Interface mutations in a minibinder against human Kaiso

The target is the human transcriptional regulator Kaiso: GSMESRKLISATDIQYSGSLLNSLNEQRGHGLFCDVTVIVEDRKFRAHKNILSASSTYFHQLFSVAGQVVELSFIRAEIFAEILNYIYSSKIVRVRSDLLDELIKSGQLLGVKFIAELGVPLSQ

The starting minibinder has the sequence: MTEKEEIEELEKELEKQAKKLLDILKQQLKNSKLSGEAEWLKEILKQIAKTSRFKSVREKAKKFLKDFGIKLN

Structure prediction before any mutation:
Amino acid sequence: GSMESRKLISATDIQYSGSLLNSLNEQRGHGLFCDVTVIVEDRKFRAHKNILSASSTYFHQLFSVAGQVVELSFIRAEIFAEILNYIYSSKIVRVRSDLLDELIKSGQLLGVKFIAELGVPLSQ
Amino acid sequence: MTEKEEIEELEKELEKQAKKLLDILKQQLKNSKLSGEAEWLKEILKQIAKTSRFKSVREKAKKFLKDFGIKLN
Repeated sequence: GSMESRKLISATDIQYSGSLLNSLNEQRGHGLFCDVTVIVEDRKFRAHKNILSASSTYFHQLFSVAGQVVELSFIRAEIFAEILNYIYSSKIVRVRSDLLDELIKSGQLLGVKFIAELGVPLSQ
Repeated sequence: MTEKEEIEELEKELEKQAKKLLDILKQQLKNSKLSGEAEWLKEILKQIAKTSRFKSVREKAKKFLKDFGIKLN
């Protein structure tokens, strides 16, 4: 006699991560559930610690000792704004080419892998 | 508290957390077994030593760099 077989079902939602990130970015835009203020120069950026720490090795380290307010001294505010937009969107959109080297350097310092690797030729 | 006193308290907290961060980075550099991680830690220490607005933080970072035999560029 045959034994009754099990079937395993596998499915992947290829839009799930993008949809989730879009929702988190809308929350950031409204200040909803933000638990940290990042001061860069004289600008203040509200954000979610778990999102920053998951995408940046520097923030992962910083948030082991930081309260609700932290400061970055080694990155310009304009550049941090672009990095933050990337973290919440997975995209670099219309960034001026004369800022690219500074963006890559800052991504390396913050340990944001995609940005840190923008200057690395894929064929090499 | 006045606005001036609130700003001073915030700066004290930022200075304190920066010093704690330096202690963590030092310990991780001391324990690091990967060359890539060690190089990243060294670069972060250098940047803090150059750019922190708190003299005490800059001096502490410079001391850690010296203790590891690392020169600022």

All structures and effects on binding described here are computed predictions, plausible but not measured.

The first mutant, L10F+T51Y+S52R, is predicted to weaken binding greatly. In the starting binder, Leu10 rests on target Val69, Thr51 hydrogen-bonds to target Ser73 and lies against Phe74, and Ser52 grazes that same serine. The mutant cannot be placed reliably on Kaiso, so crowding by the larger side chains is only a possible explanation.

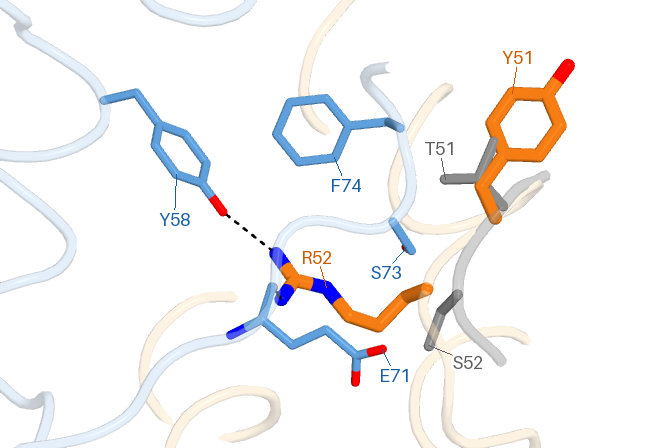
T51Y and S52R near target Tyr58, Glu71, Ser73 and Phe74, with old side chains gray, new ones orange and target residues blue. Throughout, dashed lines are the polar contacts of just the one model drawn; the text counts only contacts that most of the models share.

L14W+Q17E+I44L, also made from the starting design, sharply weakens predicted binding. Binder Leu14 originally lies along the target strand from Val69 to Glu71, Gln17 hydrogen-bonds to that strand's backbone, and Ile44 meets target Tyr58 and Leu109. No dependable complex emerges, although added bulk and charge beside the strand may be responsible.

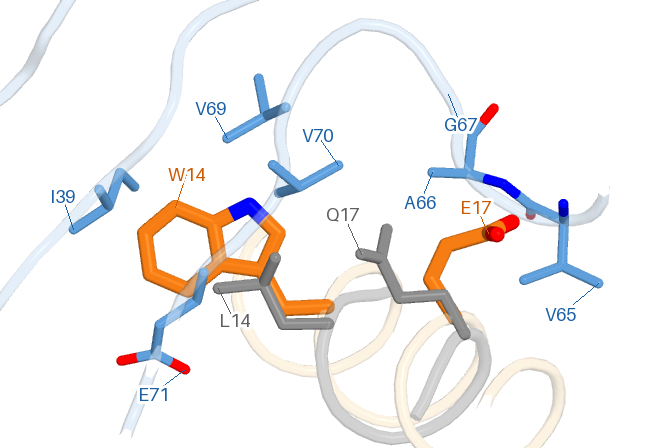
L14W and Q17E, overlaid on the earlier pose, near target Ala66, Val69, Val70 and Glu71.

With L10E+I24F, binding is expected to be much weaker. Glu10 only brushes target Val69, where leucine offered a nonpolar partner. Phe24 extends its position's contact from target Val65 to Gln61 and Ser64, but binder Leu21 and Gln28 lose their hold on Gln61, suggesting that the ring displaces useful interactions.

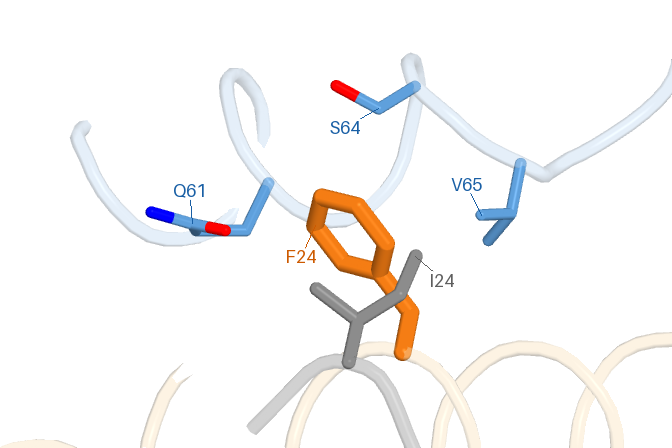
I24F beside target Gln61, Ser64 and Val65.

K16R+L25F is predicted to strengthen binding and becomes the current lead. Neither position, both in the binder's first helix, previously made steady contact with Kaiso. Arg16 now hydrogen-bonds to the backbone of target Val65, and Phe25 settles against target Tyr58 and Gln61. Elsewhere, binder Ile44 gains contact with target Phe74, while binder Ile24 loosens from Val65. Arginine's reach and the broad aromatic face could both help, but their effects are not separated.

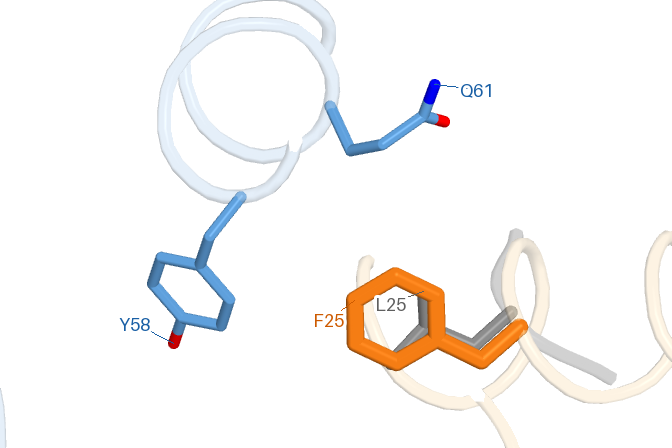
L25F beside target Tyr58 and Gln61.

Adding S35P+I44N+Q47A in the second helix strengthens predicted binding further, and these mutations join the current lead. Like isoleucine, Asn44 sits against target Tyr58 and Leu109, but its amide also hydrogen-bonds to the Leu109 backbone. Ala47 keeps glutamine's contacts with target Phe74 and Leu109 using just a methyl group, which may suit these nonpolar partners. Binder position 35 has no lasting contact before or after, so contacts cannot explain any contribution from proline.

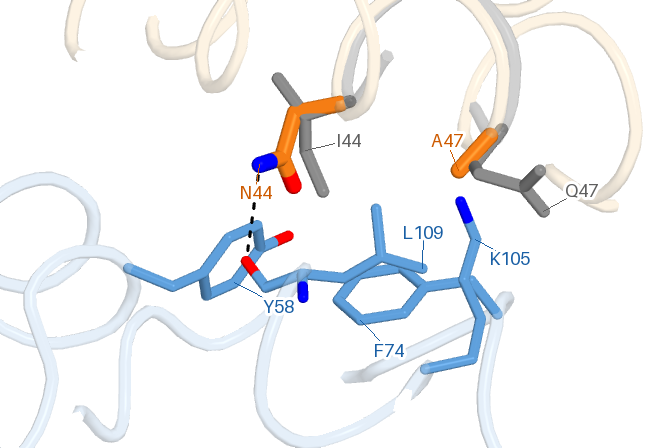
I44N and Q47A near target Tyr58, Phe74, Lys105 and Leu109.

Relative to this lead, N44Q+S52Y is predicted to weaken binding. Gln44 retains the backbone hydrogen bond but no longer nestles against target Tyr58 and Leu109. Binder Trp40 loses its own bond to Leu109, and Ala47 parts from target Phe74. Tyr52 engages target Glu71 and Ser73 more fully than serine did, apparently without compensating for the looser second helix.

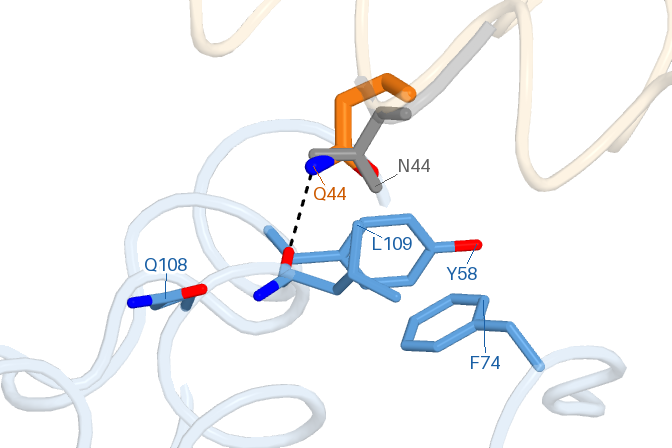
N44Q near target Tyr58, Phe74, Gln108 and Leu109.

Q17F+K20E+Q28Y brings a large predicted weakening of binding. In the current lead, Gln17 hydrogen-bonds to the backbone of target Val69, Lys20 leans on target Val65, and Gln28 bonds to target Gln61. The mutant's placement is uncertain, but a phenylalanine side chain cannot supply the backbone bond, which may account for part of the loss.

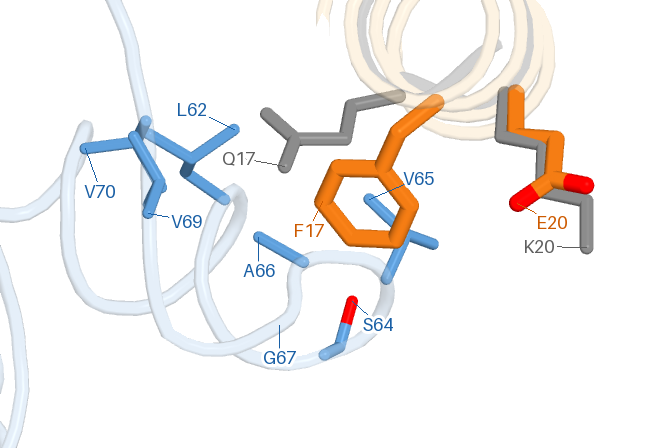
Q17F and K20E, overlaid on the earlier pose, near target Val65, Ala66, Val69 and Val70.

E13D+F25N is also expected to weaken binding severely. Binder Glu13 only skims target Val65 and Gly67, whereas Phe25 covers target Tyr58 and Gln61. Trading that ring for a small polar amide seems the likelier cause, though there is no trustworthy model of the complex to confirm it.

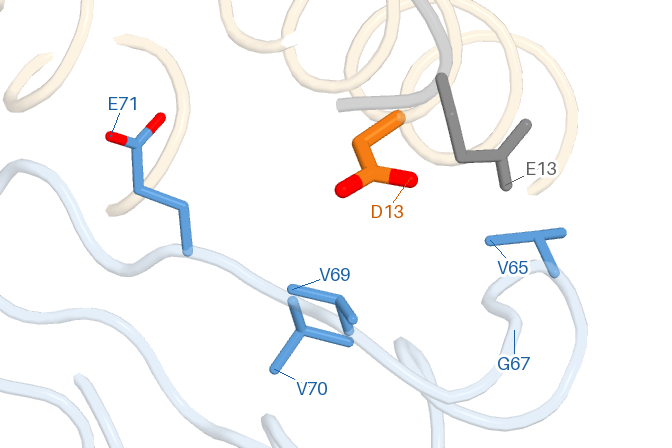
E13D, overlaid on the earlier pose, near target Val65, Gly67 and Val69.

For K20L+W40N+R53N, predicted binding is far weaker. Binder Trp40 lies against target Thr57 and Tyr58 and hydrogen-bonds to the backbone of Gln108 and Leu109, a patch that the short Asn40 scarcely reaches. Asn53 replaces arginine's salt bridge to target Glu71 with a hydrogen bond. Since Leu20 maintains contact with target Val65, the lost ring and charge probably matter most.

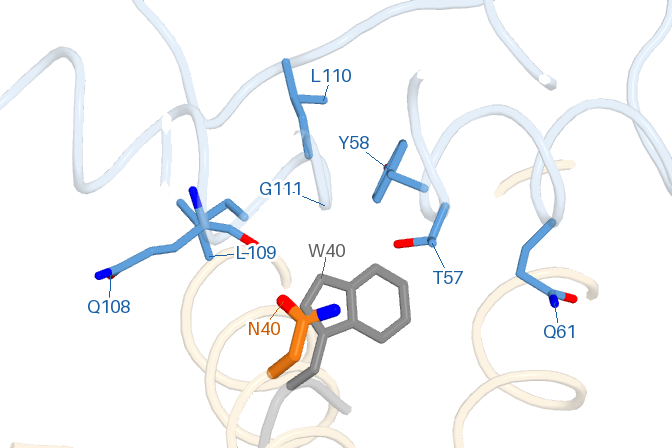
W40N near target Thr57, Tyr58, Gln108 and Leu109.

L14Q+E43L is predicted to weaken binding substantially. Polar Gln14 makes only glancing contact with the target strand that leucine covered. Leu43 reaches target Gln108 and Leu109 but gives up glutamate's salt bridge to target Lys105, and binder Asn44 slips off target Tyr58. Either mutation could be costly.

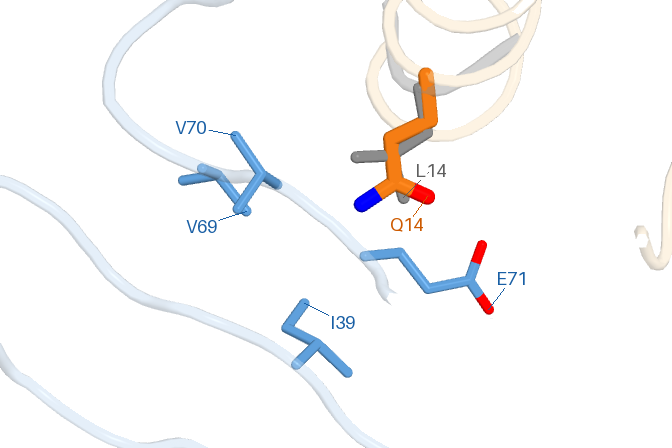
L14Q beside target Ile39, Val69, Val70 and Glu71.

K20Q+L21F weakens modelled binding. Gln20 still touches target Val65, and Phe21 adds that valine to leucine's target partners, Tyr58, Gln61 and Leu62. However, binder Phe25 loses contact with Gln61, so rings one helical turn apart may compete for space.

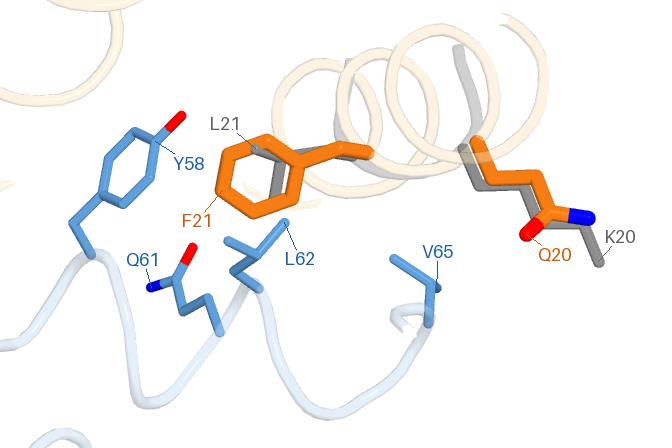
L21F and K20Q near target Tyr58, Gln61, Leu62 and Val65.

Weaker binding is likewise predicted for F25L+A47S. Leu25 fails to hold the ring's contacts with target Tyr58 and Gln61, and the more polar Ser47 keeps target Leu109 but loses Phe74. Binder Asn44 also leaves Tyr58, and Thr51 loses its bond to the backbone of target Ser73. Both helices appear less well seated.

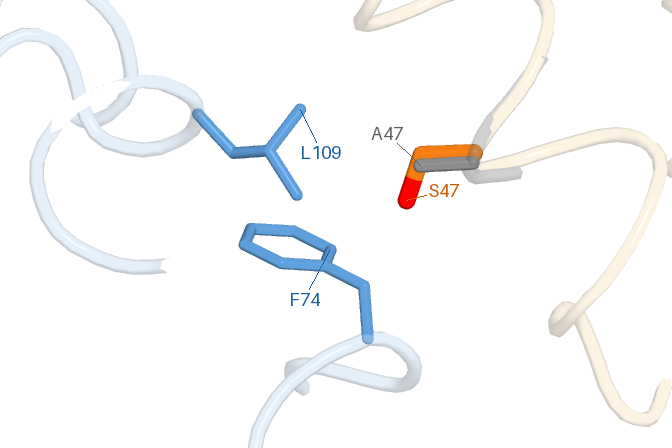
A47S beside target Phe74 and Leu109.

A18G+K20A+I24K leaves predicted binding essentially unchanged and is not carried forward. Ala20 preserves contact with target Val65, and Lys24 hydrogen-bonds to target Gln61 and Ser64, which isoleucine hardly reached. Binder position 18 still makes no steady contact. The new bonds may be offset by glycine's poor helix propensity or by binder Leu14 losing target Val69.

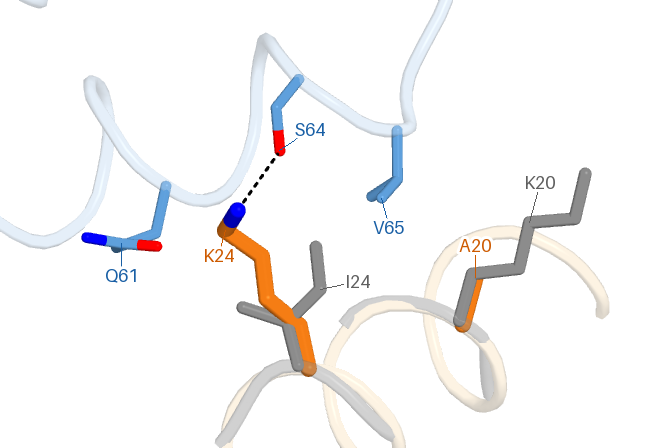
I24K and K20A near target Gln61, Ser64 and Val65.

L14F+E43W is predicted to weaken binding. Phe14 retains leucine's strand contacts and adds target Ile39, while Trp43 rests on target Gln108. The lost salt bridge to target Lys105, together with reduced packing between binder Asn44 and target Leu109, may outweigh these additions.

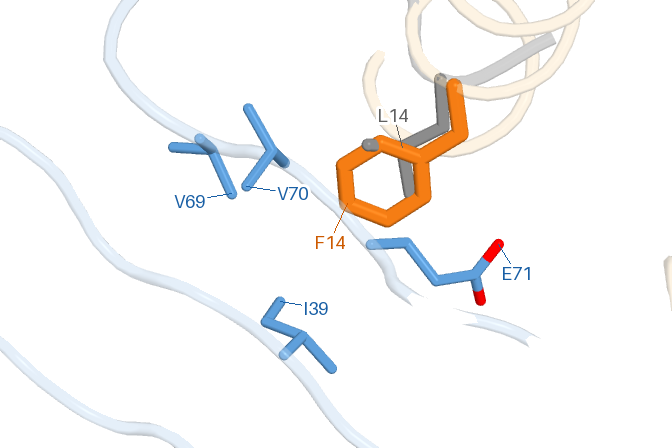
L14F beside target Ile39, Val69, Val70 and Glu71.

With L14K+E43F, computed binding weakens drastically. No reliable binding mode is found, so the new contacts are unknown. Placing a charge beside target Val69 and Val70 while removing the acidic partner of target Lys105 is plausibly unfavorable at both sites.

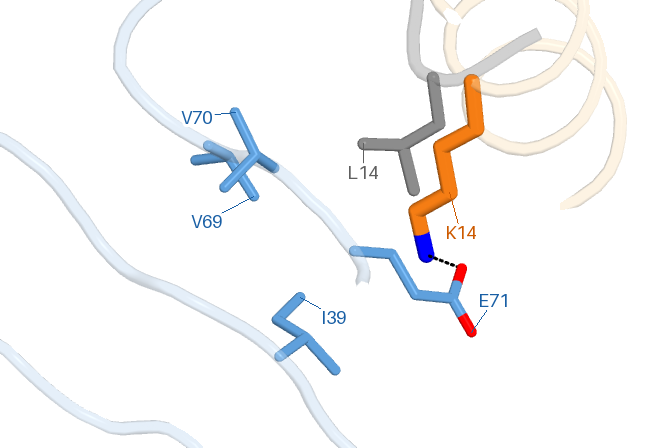
L14K beside target Ile39, Val69, Val70 and Glu71.

E13H+E43P+S52T is predicted to weaken binding greatly. Binder Glu13 and Ser52 have only marginal contacts in the current lead, whereas Glu43 pairs with target Lys105. Proline removes that charge and may distort the second helix, but the mutant's position on Kaiso is too uncertain to show this.

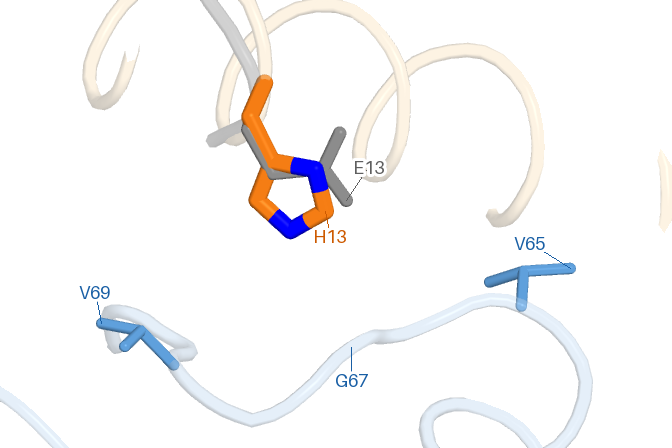
E13H near target Val65, Gly67 and Val69.

The best design overall by prediction carries K16R+L25F+S35P+I44N+Q47A: MTEKEEIEELEKELERQAKKLLDIFKQQLKNSKLPGEAEWLKENLKAIAKTSRFKSVREKAKKFLKDFGIKLN

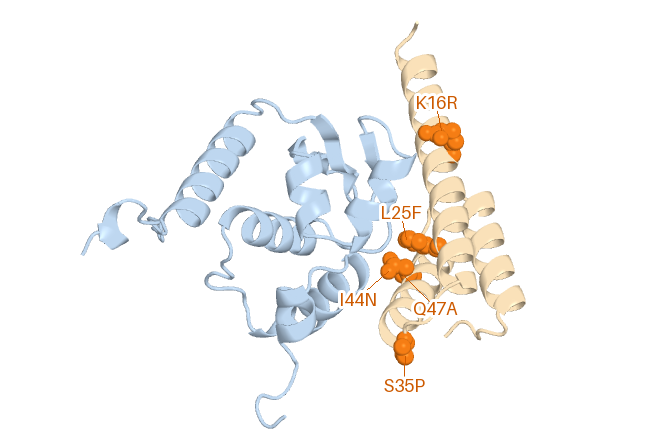
The final complex, with Kaiso pale blue, the binder pale orange and side chains that differ from the start as orange spheres.

The predictions favor a binder that combines close nonpolar packing with hydrogen bonds to Kaiso's backbone, although each preference is inferred from combined mutations. On the first helix, they favor leucines at 10 and 14 against the target strand around Val69, and leucine at 21 with an aromatic ring at 25 against target Tyr58 and Gln61. Polar Arg16, Gln17 and Gln28 supply hydrogen bonds around this patch.

On and just beyond the second helix, they favor a large aromatic Trp40 and a short amide at 44, both bonding to the backbone of target Leu109, with compact Ala47 and Thr51 beside target Phe74. An acid at 43 and a base at 53 complement target Lys105 and Glu71, respectively. The predictions argue against polar residues at binder positions 10, 14 and 25, extra bulk at 14, 21 and 51, a small side chain at 40, and sacrificing either salt bridge for additional packing.